Researcher: A tryptophan on a helix stands out at this site on the target, oxidized purine nucleoside triphosphate hydrolase from the Terrabacteria group.

The target sequence is: MRQATVCFLLRRHEVLLGLKKVRFGAGRYAGIGGGVEAREMPEQAALRELAEEIGVTVEEDQLQFRGEVTFLFSARPAWHQRVHIYTLTRWQGEPQESEEMRPEWFSVSALPLDRMWADAAHWLPEVLTGKTVRLECVYADDGATLSSVMAL

The starting minibinder, 64 residues long, is: GEEALEAELSKYDNKDVKQIARDLYELRQKGELTPELKDFHYDLLESYFSDKEEFKKFWNVVSQ

A model of the two together, with the target as the first chain:
């Protein structure tokens, strides 16, 4: 099963999200992350993606693990992914726009859930309160329609 | 065609890479490969490659 990461930078009452600019998911907000490469642990991938996507440097011990969401595609098992979720409150550098993402701060009380993937509404609010989640989300074969959510 | 796809896939041992590429080919043959699904496959396959030039060559073959 493919592994991926997503990171959420937190300050006071705000969370940093990225507007995806290109490719799959363009026009949607998400946390900062991407696929875990063959020679990486999830935490290493999280650090690499933070540097690549928004230019911030983070030490591995600054990542706070917040659980996992497994995306399932019933007719397409090779499309399954497990996403590792992290939050962090300390980093070096200022978030910068890249070709792939435009970072933007949102109030945790006014998340742009209608402009995110549908699964986010089921876990992001809890994660931002410091809780750990473990979900299975079944998406349709269009890669975009959420069919079911199951807490594990 | 399918023969060129399978010849390229024979270079790889990862079953998920092979199956994702076959899924892409199937969707294209059925006329069901939307631009968004093509981008989905691109992003999914890219994550299996540490060498970007190798990925670009692979993609150019499997996405015909």
């Amino acid at each position: 099963m493919r592994q991926a990461t997503v990171c959420f930078l937190l300050r006071r009452h705000e969370v940093l999200l990225g507007l995806k600019k290109v490719r799959f998911g363009a026009g949607r907000y998400a946390g900062i992350g991407g696929g875990v490469e063959a020679r990486e642990m999830p935490e290493q991938a999280a650090l690499r993606e933070l540097a690549e996507e928004i230019g911030v440097t983070v030490e591995e011990d600054q990542l706070q693990f917040r659980g996992e969401v497994t995306f399932l595609f019933s007719a397409r098992p090779a499309w399954h992914q497990r996403v590792h979720i992290y939050t962090l409150t300390r980093w070096q550098g200022e978030p910068q726009e890249s070709e792939e993402m435009r970072p933007e701060w949102f109030s945790v009380s006014a998340l742009p859930l209608d402009r995110m993937w549908a699964d986010a509404a089921h876990w992001l609010p809890e994660v931002l309160t410091g809780k750990t989640v473990r979900l299975e989300c079944v998406y349709a074969d269009d890669g975009a329609t959420l069919s079911s959510v199951m807490a594990l | 065609g399918e023969e060129a796809l399978e010849a390229e896939l024979s270079k790889y041992d990862n079953k998920d890479v092979k199956q994702i590429a076959r899924d892409l080919y199937e969707l294209r043959q059925k006329g069901e490969l939307t631009p968004e699904l093509k981008d989905f496959h691109y992003d999914l396959l890219e994550s299996y490659f540490s060498d970007k030039e190798e990925f670009k060559k692979f993609w150019n073959v499997v996405s015909q």

How do they meet?

Modeller: Binder helices 2 and 3 flank that tryptophan, target W79. Helix 2 also meets target R76 and A78, while helix 3 reaches target R2, R23 and F24. All structures and binding effects here are computed, so they are plausible guesses rather than measurements.

Researcher: After the binder mutations E to Q at position 36 and D to Y at position 39, how well does it bind?

Modeller: Probably better, and this becomes the working design. Both helix 3 positions keep their packing, and Q36 adds hydrogen bonds to the backbone of target R23 and G25. An amide can donate hydrogen bonds where a carboxylate cannot, though either mutation could explain the gain.

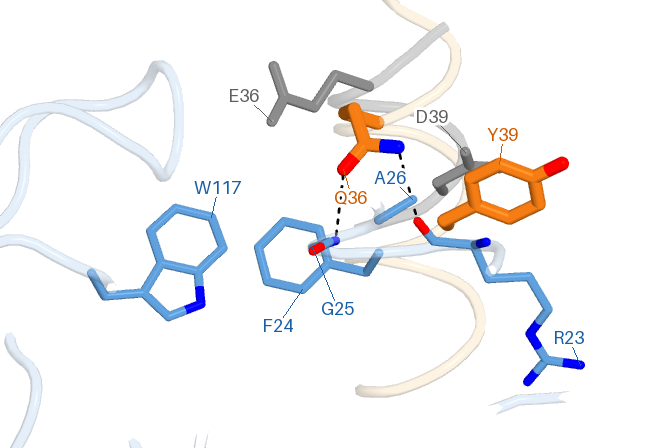
E to Q at position 36 and D to Y at position 39, with old side chains gray, new ones orange, and target residues, including R23, F24 and G25, blue. Only one of the repeated predictions is pictured each time, with dashes for its possible hydrogen bonds; some don't hold up in repeat predictions, and the text doesn't count them.

Researcher: How does K to E at position 30, with Y to E at position 39, compare with the working design?

Modeller: Its predicted affinity falls far short. Position 30 makes no lasting target contact either way, and E39 still lies against target R23 and F24. Binder Q36 loses its hydrogen bonds, but salt bridges form elsewhere, so the contacts leave the large drop unexplained.

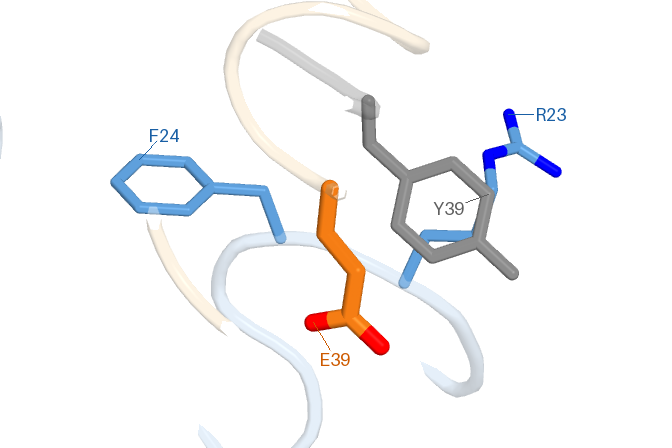
Y to E at position 39, beside target R23 and F24.

Researcher: Is L to Y at position 27, with Y to V at position 42, neutral for binding?

Modeller: No, it is predicted to be very detrimental, and the binder cannot be placed reliably. L27 on helix 2 rests on target W79, whereas binder Y42 has no stable contact, so crowding by the new tyrosine is one possible cause.

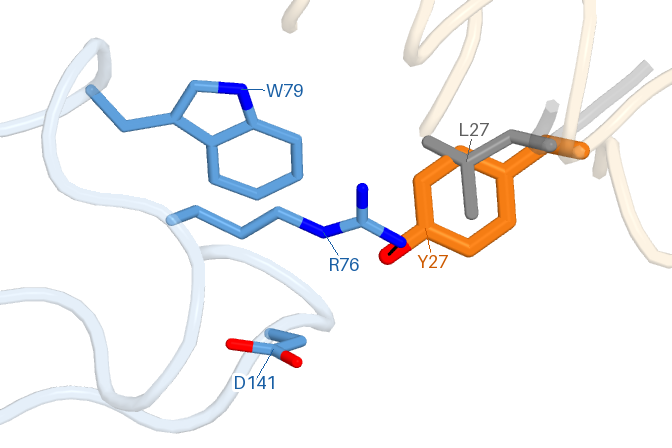
L to Y at position 27, near target R76, W79 and D141.

Researcher: Might F to W at position 40, with Y to R at position 48, bind more poorly?

Modeller: Yes, much poorer binding is expected, with no dependable pose. Binder F40 nestles among target F24, F73 and W79, where a larger ring may not fit. Binder Y48 only grazes target M1 and R2, though arginine there could repel R2.

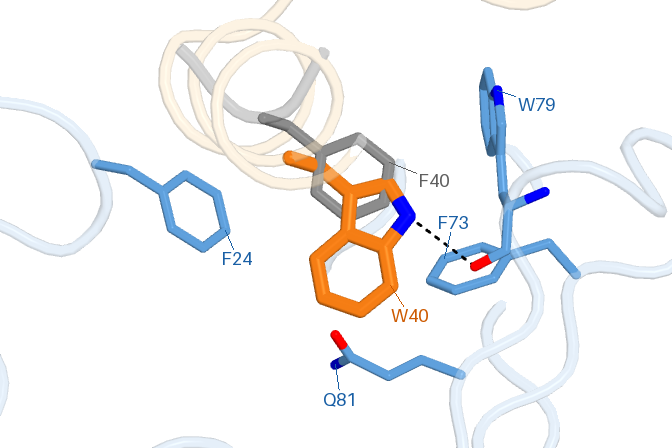
F to W at position 40, among target F24, F73 and W79.

Researcher: After D to G at position 23 and F to L at position 40, how well does it bind?

Modeller: Probably far less well, and its placement is uncertain. Binder D23 forms a salt bridge with target R76 and a hydrogen bond to target W79. Glycine removes that side chain and may loosen helix 2, while leucine may underfill the aromatic pocket.

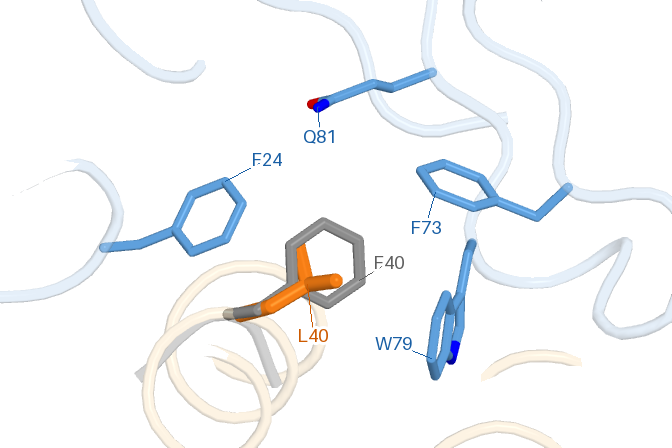
F to L at position 40, among target F24, F73 and W79.

Researcher: How does D to M at position 23, with L to F at position 37, compare in affinity?

Modeller: It is predicted to fall far below the working design, without settling into a clear pose. Methionine cannot replace the aspartate's salt bridge, and phenylalanine may be too bulky where binder L37 fits against target W79 and D142.

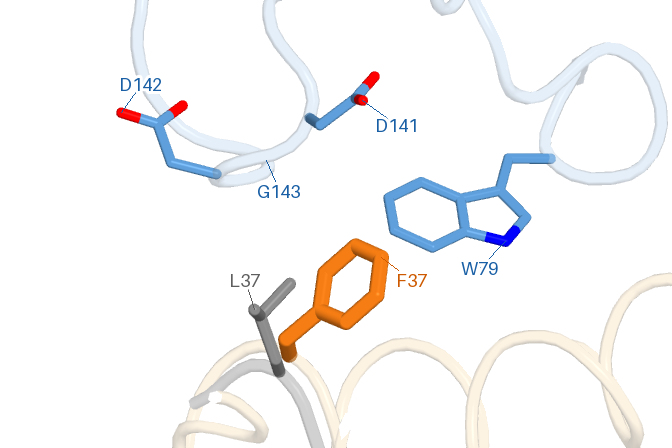
L to F at position 37, laid onto the earlier design's pose near target W79 and D142.

Researcher: Is Q to L at position 36, with S to E at position 47, a neutral change?

Modeller: No, the predicted harm is large. L36 still touches target F24 but gives up the hydrogen bonds to that loop's backbone. Position 47 goes from packing against target R2 to a salt bridge with it, so pairing charges is no guarantee of a gain.

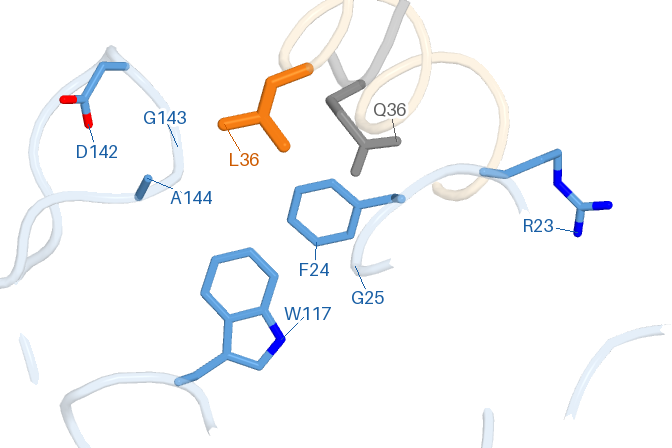
Q to L at position 36, near target R23, F24 and G25.

Researcher: Might D to F at position 43, with E to N at position 46, weaken binding?

Modeller: Yes, much weaker binding is expected. Binder D43 only brushes the target, whereas F43 presses against target A4, G34 and Q81. Position 46 stays without a lasting contact. The binder shifts and its Q36 loses its hydrogen bonds, suggesting that accommodating the ring displaces helix 3.

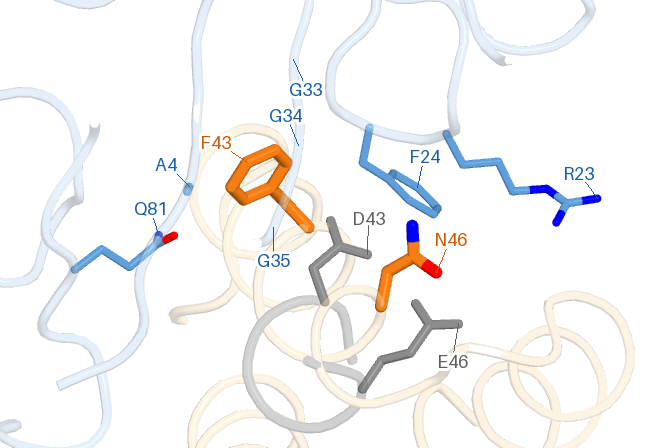
D to F at position 43 and E to N at position 46, with target A4, R23, G34 and Q81.

Researcher: After Q to F at position 36 and D to T at position 43, how well does it bind?

Modeller: Probably far less well. F36 leaves target F24 for target R28, W117, G143 and A144, and T43 meets target K20. The binder moves, separating its F40 from target F24, so the new packing seems to come at the expense of the old.

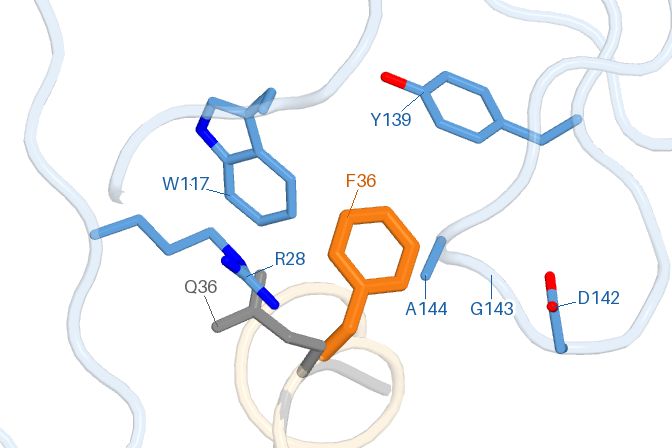
Q to F at position 36, with the old binder laid onto the new pose near target R28 and W117.

Researcher: How does L to I at position 27, with Q to E at position 36, compare with the working design?

Modeller: It matches it closely in predicted affinity and is not carried forward. I27 keeps target W79 and adds target R76. E36 loses the hydrogen bond to target R23 but still bonds to the target G25 backbone. Similar size probably makes both tolerable.

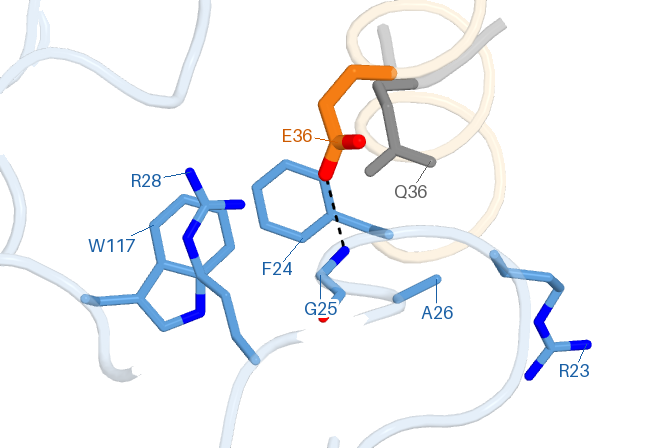
Q to E at position 36, beside target R23, F24 and G25.

Researcher: Is Q to N at position 36, with H to L at position 41, neutral?

Modeller: No, it is predicted to be beneficial, and both join the working design. The shorter N36 touches target F24 without glutamine's hydrogen bonds. L41 lies against target W79 as histidine does. A nonpolar side chain may suit that ring better, but this round does not separate the mutations.

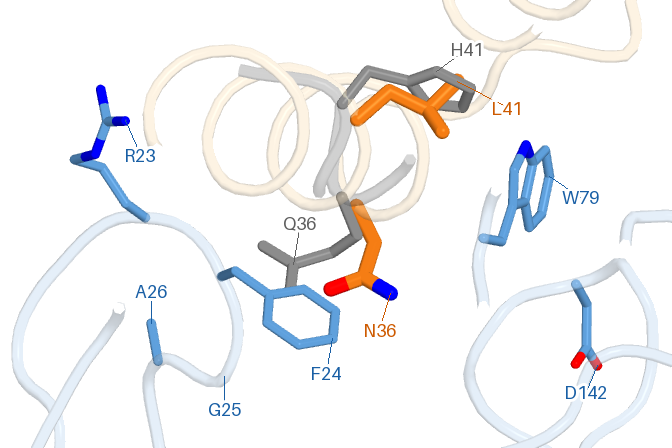
Q to N at position 36 and H to L at position 41, with target F24 and W79.

Researcher: Might Y to E at position 39, with F to M at position 40, bind more poorly?

Modeller: No, it is expected to bind better, and it becomes the working design. Both positions keep their partners, with flexible methionine perhaps adapting to the aromatic pocket. Binder N36 gains a hydrogen bond to the target D142 backbone, binder L37 packs against that residue, and binder E46 pairs with target R23. E39 also appears in the second round's loss, so the surrounding sequence seems to matter.

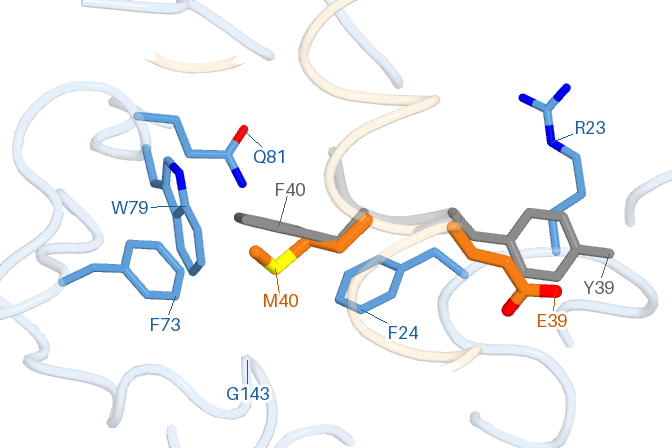
F to M at position 40 and Y to E at position 39, with target R23, F24, F73 and W79.

Researcher: After D to S at position 23 and E to L at position 39, how well does it bind?

Modeller: Probably far less well. S23 hydrogen bonds to target R76, but the salt bridge and the hydrogen bond to target W79 disappear. L39 keeps the same neighbours. Each mutation removes a negative charge beside a target arginine, which may explain the loss.

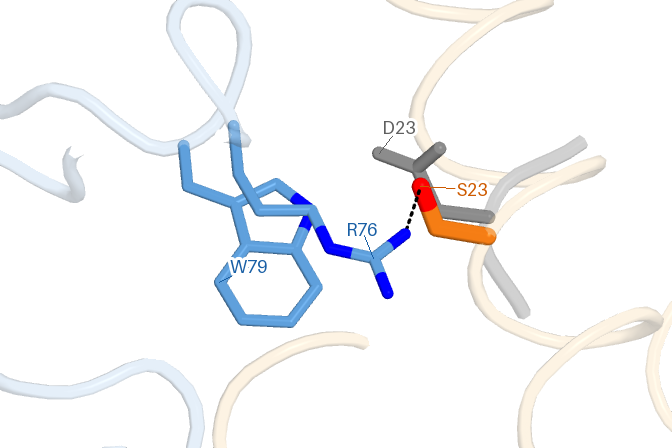
D to S at position 23, beside target R76 and W79.

Researcher: How does D to R at position 23, with D to Y at position 43, compare in affinity?

Modeller: The prediction puts it far behind the working design, with no trustworthy pose. Binder D23 and D43 pair with target R76 and R23 respectively. Arginine would bring like charges together, and tyrosine cannot form a salt bridge.

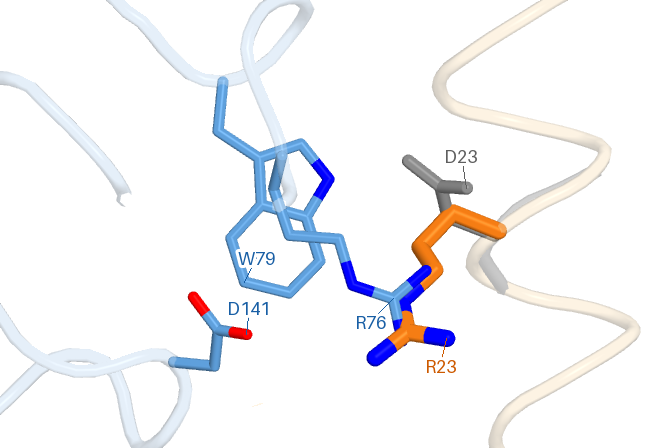
D to R at position 23, laid onto the earlier design's pose near target R76 and W79.

Researcher: Is D to Y at position 23, with L to D at position 44, neutral?

Modeller: No, it is predicted to be highly detrimental, leaving the binder's position unresolved. Tyrosine forfeits the charge pairing with target R76. Binder L44 sits against target R2 and W79, where burying an aspartate could be costly.

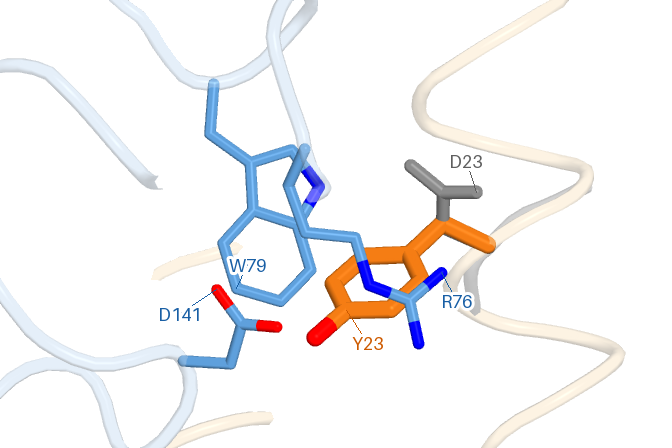
D to Y at position 23, laid onto the earlier design's pose near target R76 and W79.

Researcher: Might L to V at position 44, with Y to F at position 48, weaken binding?

Modeller: Yes, poorer binding is expected. V44 keeps target R2 but seems too short to reach target W79. F48 makes fuller contact with target R2, while binder S47 loses its packing and hydrogen bond there.

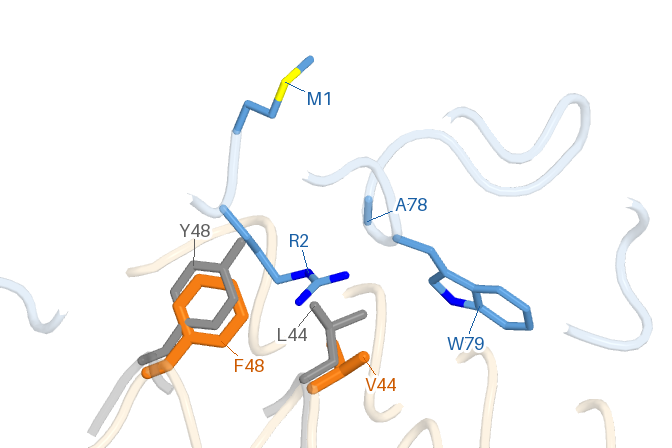
L to V at position 44 and Y to F at position 48, with target R2 and W79.

Researcher: After Q to N at position 19 and N to P at position 36, how well does it bind?

Modeller: Probably less well. Packing against target A78 and F24, respectively, dwindles to a light touch. Proline cannot donate a hydrogen bond to target D142, and binder L37 loses that residue too.

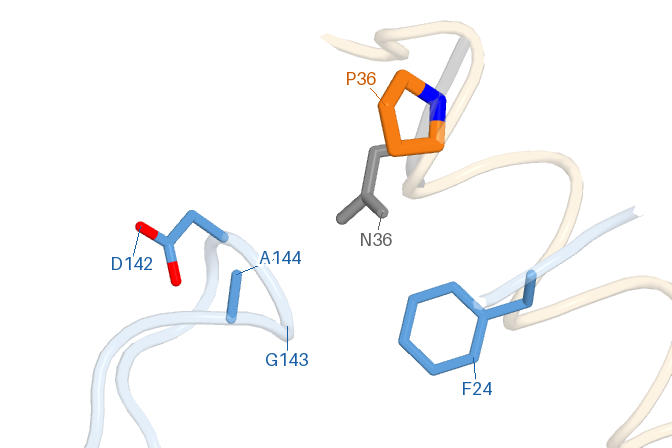
N to P at position 36, near target F24 and D142.

Researcher: How does Y to L at position 42, with L to I at position 44, compare with the working design?

Modeller: Predicted affinity is about the same, and neither mutation is kept. Position 42 lets go of target R23, as does the salt bridge from binder D43. I44 retains target R2 and W79 and adds target Q81, so gains and losses may balance.

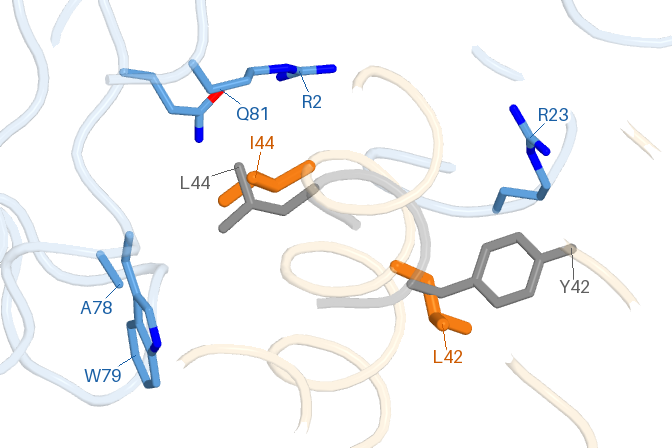
L to I at position 44 and Y to L at position 42, with target R2, R23, W79 and Q81.

Researcher: Which design is best overall?

Modeller: The one from round twelve, predicted to bind far better than the start. It carries E to N at position 36, D to E at position 39, F to M at position 40 and H to L at position 41.

Its sequence is: GEEALEAELSKYDNKDVKQIARDLYELRQKGELTPNLKEMLYDLLESYFSDKEEFKKFWNVVSQ

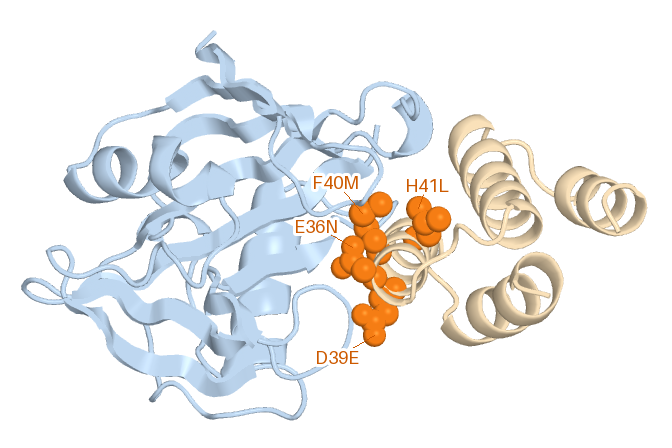
The whole final complex, with the target pale blue, the binder pale orange and side chains that differ from the start as orange spheres.

Researcher: What does this target want from a binder?

Modeller: The predictions favor medium-sized nonpolar side chains around target W79: leucine or isoleucine at binder positions 27 and 44, leucine at 37 and 41, and methionine or phenylalanine at 40, which also reaches target F24 and F73. They favor acidic residues facing the arginines, with binder D23 and E26 at target R76, and binder D43 and E46 at target R23. At binder position 36, they prefer a polar side chain able to hydrogen bond to the target's loop backbone.

Because the mutations come in pairs, individual blame is an inference. Still, the predictions argue against replacing binder D23, adding bulkier rings at 27, 37, 40 or 43, making 36 nonpolar, and shortening or charging 44.